# Redesigning a minibinder for a DinB-like protein

The target is a DinB-like domain-containing protein from Deinococcus radiodurans.

Target sequence: MMTCARLSHRAPQRARRRAAVLGLRVLWHLRFTQRDLLNFVREKNYTEPNWPADYWPHTQAATAEDWQAQVEAVQADRAEVLKVLDQADLLAPVAPGKSQTVLRELLLAADHAAYHTGQLALLRRLLGGGDSAS

Starting binder sequence: MEVEFGFTDDGIEFRIRPDEEKDGDYYEYYVIRKFKGDPKDDEFLRAVLRELLNIVLEALEEEIENSPFLKALRRFRRRRR

Predicted complex (target, then binder):
Amino acid sequence: MMTCARLSHRAPQRARRRAAVLGLRVLWHLRFTQRDLLNFVREKNYTEPNWPADYWPHTQAATAEDWQAQVEAVQADRAEVLKVLDQADLLAPVAPGKSQTVLRELLLAADHAAYHTGQLALLRRLLGGGDSAS
Amino acid sequence: MEVEFGFTDDGIEFRIRPDEEKDGDYYEYYVIRKFKGDPKDDEFLRAVLRELLNIVLEALEEEIENSPFLKALRRFRRRRR
């Protein structure tokens, strides 16, 4: 038995708003890095984004429309990741002179996605998603 | 705890190294899953990687579709100036 009784209160509305905004920023970052990985593996003229400014949203605005756009982008990127898996030479370097193989980059994509999915799951609990169930 | 991949003569292992604080046991790890096959075989590598990617990416999509994040963000809709 995990807990005998858990008196749960919703986080204050300000904290829930911060969690929702942070959740969007994390999702945006996750999707950006998946796109960046696809570009790195597939583009002959790949240009590395500017760390750290390009890896996070430039705006503080956070809307439901932004969230939905990221969901759709993640779904589209998944299809492209699977195409790379099917079509690329997995043991080849991503480009001449690079030590990174396509296999290594796809494993990194899986690891990075798992990490940020865990962050999203933790942030979701701050929205009170677990209050009524347990 | 860290998850890592190990290539063996007859497959790919997913390993857990339980703790960087386990002094004296730097070689210790546990195999949590092994995929048996030729690690030089292209189709074997693709099958393993496809399974891993599908598991992780499906978990991501389940977390973000119709999620409490979407509902929370709707409560903060943009307003006219």

Every structure and binding outcome here comes from computation rather than experiment.

## Candidate 1

R50L, P68W and F76Q are together predicted to be neutral, so the starting design remains the incumbent, the best so far. In the binder's first helix, L50 still touches target L85 but gives up the salt bridge to D86. In the loop between helices, W68 reaches beyond target R124 to R16, A20 and G128, while Q76 stays against target R17. Gains and losses may cancel.

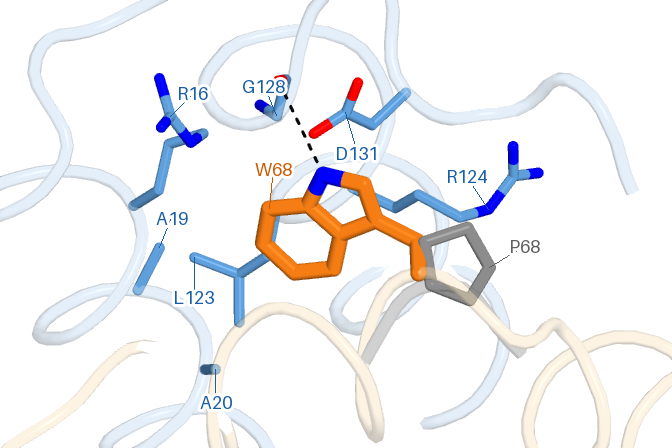
P68W near target R16, A20, R124 and G128, with the old side chain gray, the new one orange and target residues blue. Each close-up shows one of several predicted models, with close polar atoms joined by dashes; the description keeps to bonds found in a majority of the models.

## Candidate 2

With E61D, F69L and R78D, predicted binding is essentially unchanged. The shorter D61 keeps the salt bridge to target R78 and adds a hydrogen bond to Q75. In the second helix, L69 loses target A20, G23 and L120 but holds W67, L123, R124 and L127. The binder's own position 78 stays clear of the target.

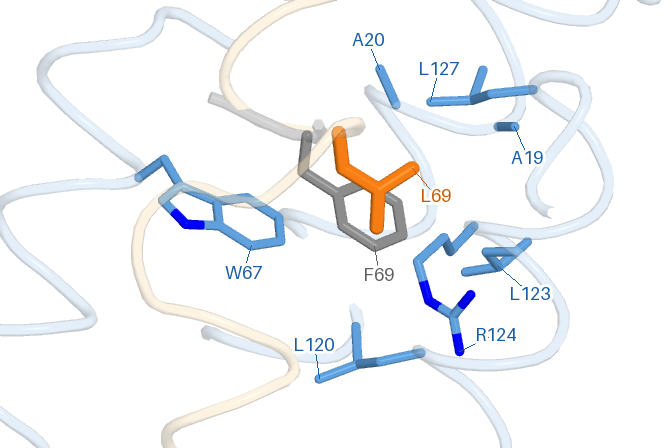
F69L beside target A20, W67, L120, L123, R124 and L127.

## Candidate 3

F7A, L57E and E61M leave predicted binding about level. F7, in the first strand, only grazed target L103, and E57 lies against target R78 as leucine did. M61 trades its salt bridge with R78 for contact with Q75, suggesting that this ion pair is dispensable here.

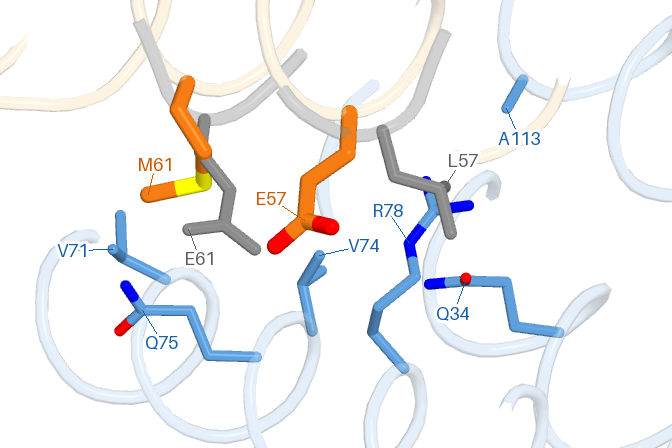
E61M and L57E near target Q34, V74, Q75 and R78.

## Candidate 4

The candidate carrying I64W, F69H and L73M is predicted to bind far more weakly. No reliable complex emerges, so only the old contacts can guide us. All these residues met target W67, with I64 also against L27, V71 and V74. A bulky indole or polar imidazole may fit this greasy patch poorly.

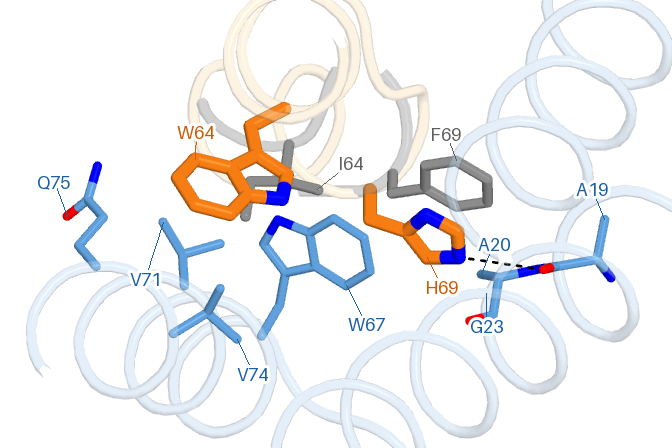
F69H and I64W near target A20, W67, V71 and V74.

## Candidate 5

F5W, L49K, E61H and R75F are predicted to be strongly deleterious. The binding mode becomes uncertain. L49K is a plausible culprit, since it puts a charge where leucine sat among target L85, L90, L106 and L107, but the other replacements may contribute.

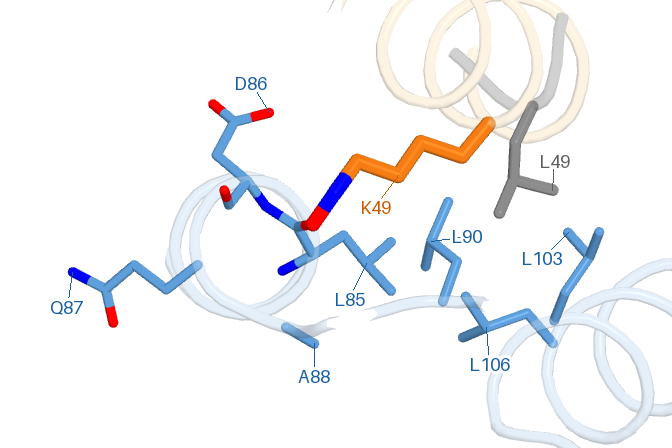
L49K near target L85, L90, L103 and L106.

## Candidate 6

Predicted binding is weaker with R46Q, R50K and L53I. In the first helix, R46 donated hydrogen bonds to the target backbone at L85 and A88, whereas Q46 merely rests on L91. K50 reaches the L85 backbone but loses the D86 salt bridge, and I53 leaves target V81 for L85, L106 and L107. Since candidate 1 tolerated losing that bridge, I suspect positions 46 and 53 more.

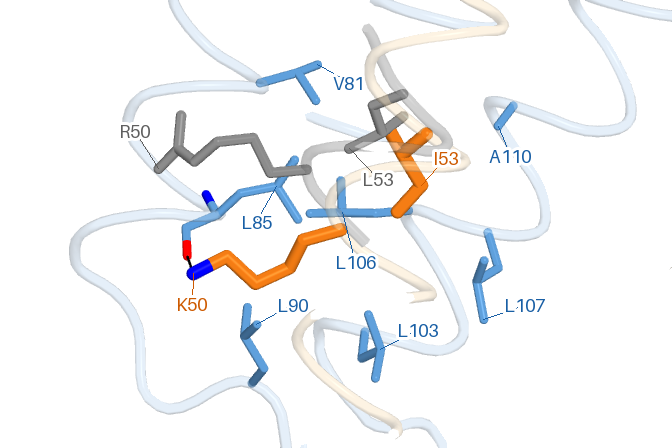
L53I and R50K near target V81, L85, L90, L107 and A110.

## Candidate 7

F5I, E28A, I32P and F76R are expected neither to help nor to hurt. I5 loses target L107, but binder V3 picks it up, perhaps compensating. R76 lets go of target R17, and positions 28 and 32 lie outside the interface.

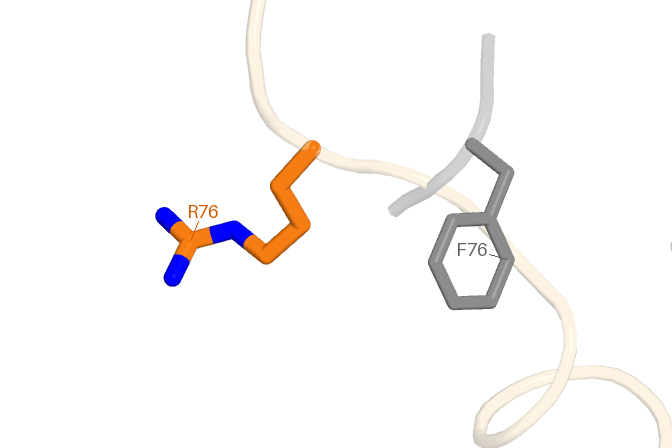
F76R, with the old binder laid onto the new pose and no target residue close enough to draw.

## Candidate 8

R46N, R50V and R75E are predicted to impair binding severely. The binder finds no convincing placement. Asparagine and valine are probably too short to replace the arginines' polar links to target L85, D86 and A88. Removing binder R75's like charge near target R16 does not rescue the combination.

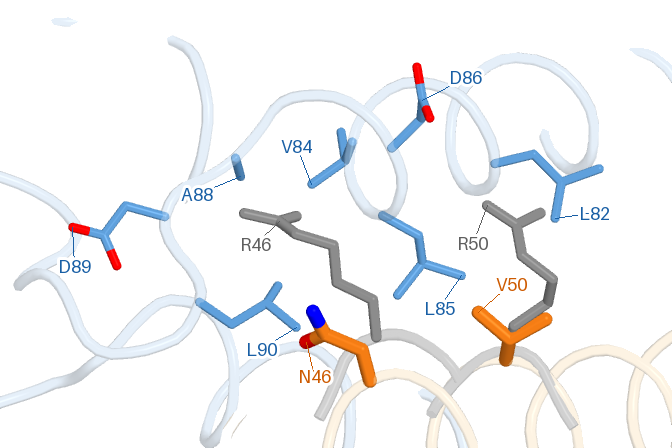
R46N and R50V near target L85, D86, A88 and L90.

## Candidate 9

With R46L, I64L, E65V and A72Y, predicted binding is much weaker. The modelled arrangement is too doubtful to read. Leucine cannot supply R46's side-chain hydrogen bonds, nor valine the one from E65 to target Q75. Reshaping I64, or enlarging A72 against target L127, could add to the damage.

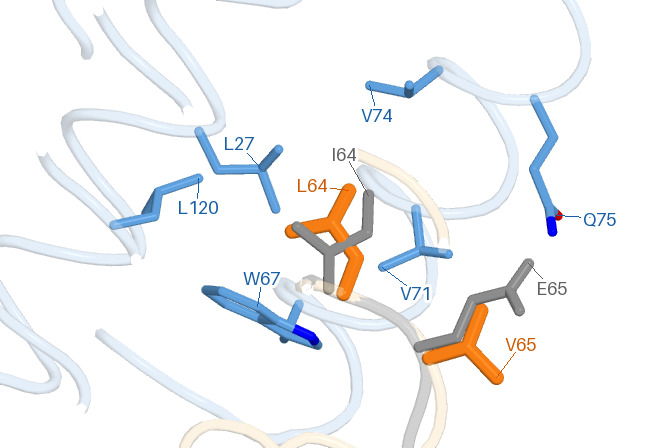
I64L and E65V near target L27, W67, V71 and Q75.

## Candidate 10

R46W, L52W, L53I and L73F are expected to hurt greatly. Again there is no trustworthy complex. R46 is lost once more, and both L52 and L53 faced target A110, where a tryptophan or a β-branched side chain might crowd the helices.

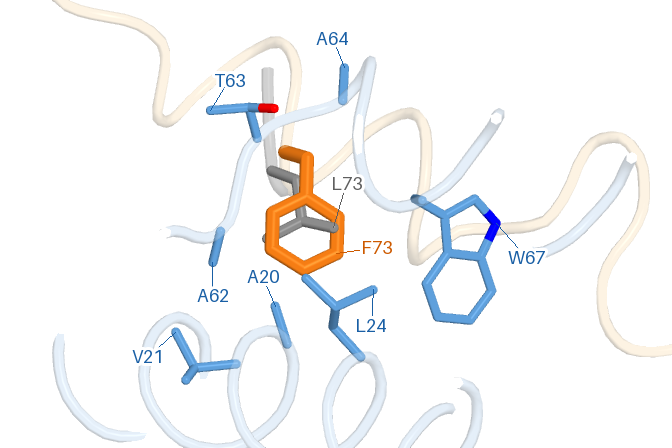
L73F near target A20, A62, T63, A64 and W67.

## Candidate 11

The design with D25N, L57Y and L70H is predicted to bind more tightly and becomes the incumbent. Y57 keeps the first helix against target R78 while its hydroxyl can reach Q34, forming a hydrogen bond unavailable to leucine. H70 retains target A64 and W67, and N25 sits in a loop off the interface. Binder M1 and D19 also gain contacts, with target A114 and A121 respectively. Tyrosine is the appealing explanation, though its effect is not isolated.

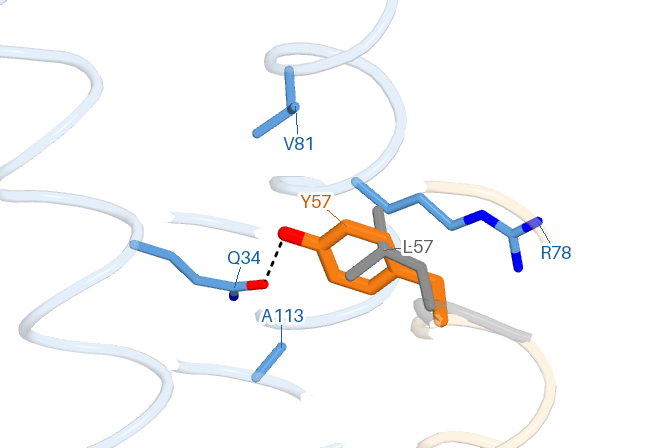
L57Y near target Q34, R78, V81 and A113.

## Candidate 12

F5W, R46F, L53V and S67F are predicted to be highly deleterious. Binder F67 gains a broad seat on target W67, L120, L123, R124 and L127, but the binder shifts. F46 loses the backbone hydrogen bonds, V53 leaves target A110, and W5 disengages from L107. Extra hydrophobic contact in one place apparently cannot repay these losses.

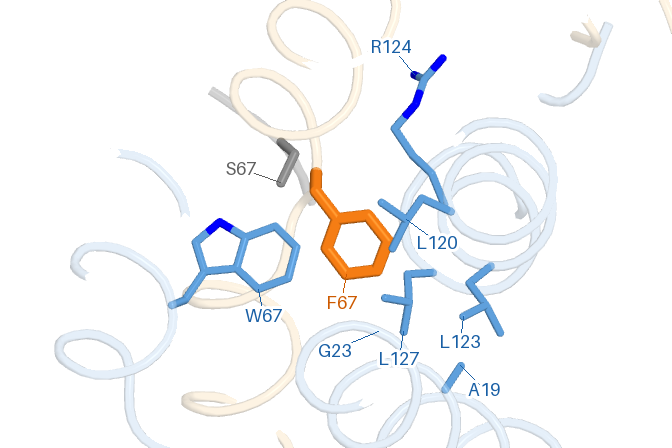
S67F near target W67, L120, L123, R124 and L127.

## Candidate 13

A59F, E61D, E65R and L73R are predicted to improve binding, and this candidate takes over as incumbent. The contacts do not readily explain why. F59 only brushes target T117, D61 preserves the bridge to target R78, R65 drops the hydrogen bond to Q75, and R73 keeps just A64 from leucine's wider footprint. Small adjustments may matter, as binder M1 now meets target T117 and binder S67 settles on target W67.

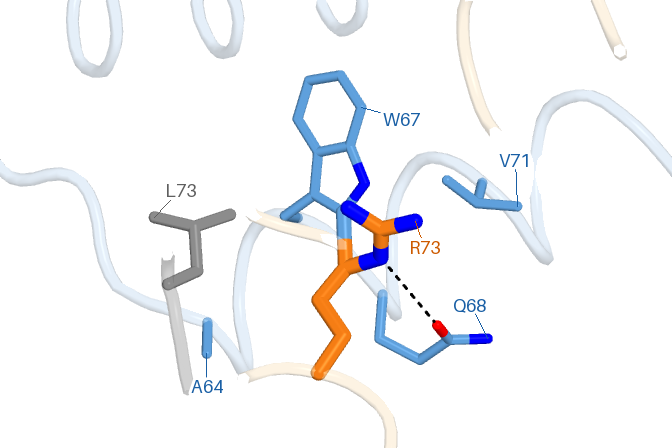
L73R near target A64, W67, Q68 and V71, with the old binder laid onto the new pose.

## Candidate 14

Predicted binding is far weaker with D42L, F76Y and R79G. This is puzzling, because L42 replaces a like-charge approach to target D89 with packing on L90, and positions 76 and 79 make no lasting contact. Binder M1 does lose target A114 and T117, and glycine might loosen the second helix, but the cause is unclear.

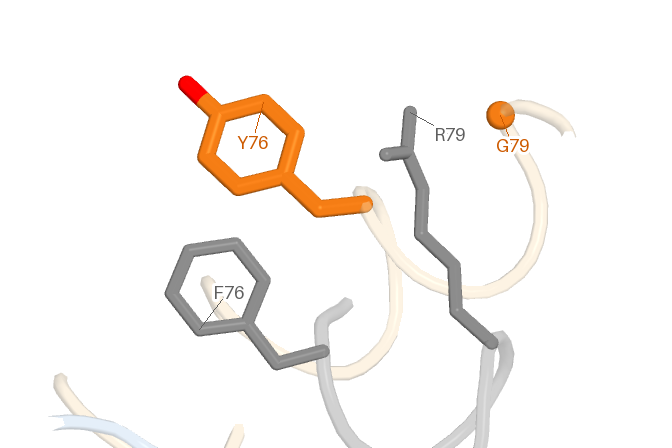
F76Y and R79G, with the old binder laid onto the new pose and no target residue near enough to show.

## Candidate 15

E63H, R73L and R77G make little difference to predicted binding. H63 stays on target T117 and A121 without the salt bridge to R124, and G77 skims target A62. L73 recovers its broad footprint, including target A20 and W67. Either these changes offset each other, or neither the bridge nor R73 is crucial.

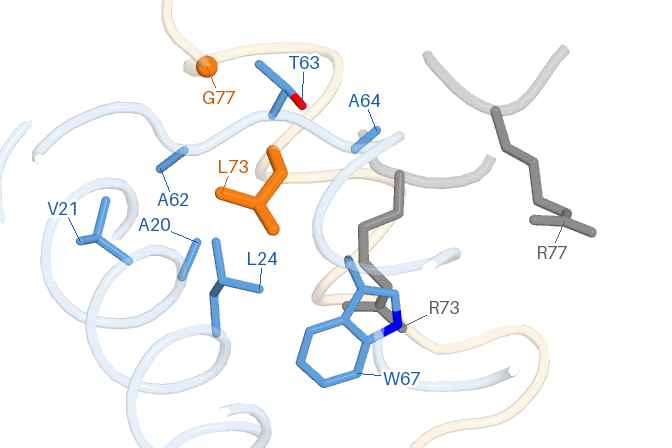
R73L and R77G near target A20, A62, A64 and W67, with the old binder laid onto the new pose.

## Candidate 16

L52I, E58D and F69L are expected to hurt. D58 gains a salt bridge to target R78, and L69 exchanges target A19 for G23. However, I52 nearly loses target A110, binder L45 leaves target L91, and R46 loses its bond to the D86 backbone. F69L was tolerated in candidate 2, which points tentatively toward a disturbed first helix.

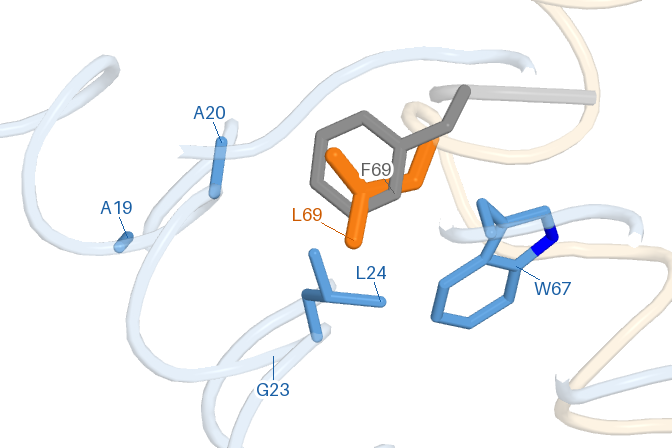
F69L beside target A19, A20, G23 and W67.

## Candidate 17

With L53D, Y57L and F76M, the binder is predicted to bind much more weakly. D53 pairs with target R78 but abandons A110, while the binder shifts and D61 loses its own bridge to R78. A carboxylate is probably costly on this nonpolar face. L57 still touches R78 but lacks tyrosine's hydroxyl, and M76 stays off the target.

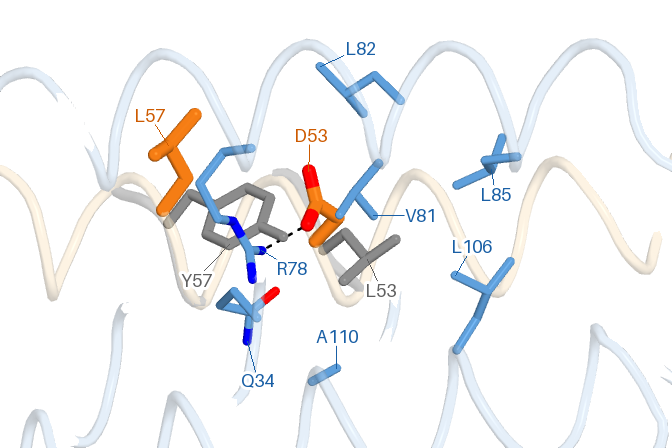
L53D and Y57L near target Q34, R78, L82 and A110.

## Candidate 18

F5N, D42Q and R46E are predicted to impair binding heavily. N5 loses target L107, and Q42 only skirts the target's A88–L90 loop. E46 forfeits the backbone hydrogen bonds and brings a negative charge close to target D86, a likely source of repulsion.

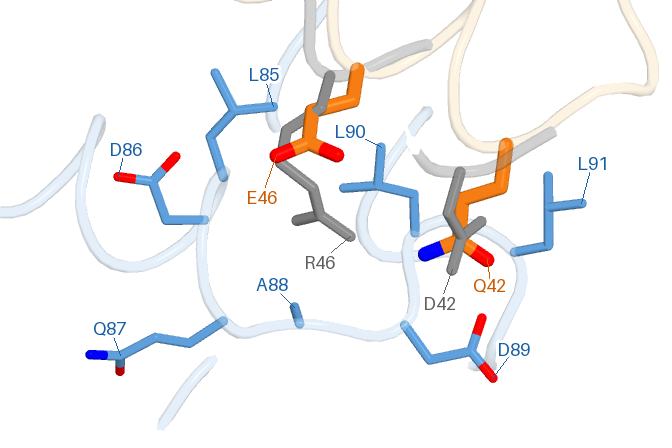
R46E and D42Q near target L85, D86, A88, D89 and L90.

## What the predictions favor

The best design is candidate 13, which carries D25N, L57Y, L70H, A59F, E61D, E65R and L73R. Its interface is modelled with confidence, and its predicted binding is much stronger than the starting design's.

Final binder sequence: MEVEFGFTDDGIEFRIRPDEEKDGNYYEYYVIRKFKGDPKDDEFLRAVLRELLNIVYEFLDEEIRNSPFHKARRRFRRRRR

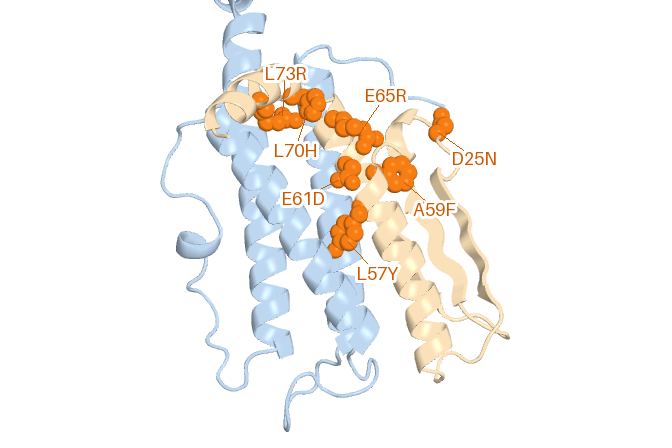
The whole final complex, with the target pale blue, the binder pale orange and side chains that differ from the start as orange spheres.

Replacements always came in groups, so preferences at single positions are inferences. The binder's first helix carries most of the interface. The predictions favor arginine at 46, donating hydrogen bonds to the target backbone at L85, D86 and A88; every candidate replacing it fares worse. They favor leucines at 49, 52 and 53 against the nonpolar surface around target L85, L106, L107 and A110, and isoleucine at 64 against W67 and V71. Tyrosine looks useful at 57, beside target R78, although its hydrogen bond to Q34 comes and goes. In the second helix, position 69 seems to suit a hydrophobic side chain next to target W67.

The salt bridges from binder positions 50, 61 and 63 appear more negotiable, as each disappears in a neutral candidate. The predictions argue against removing R46, placing charges at 49 or 53, and changing the shape of the snug aliphatic residues, even for added contacts elsewhere.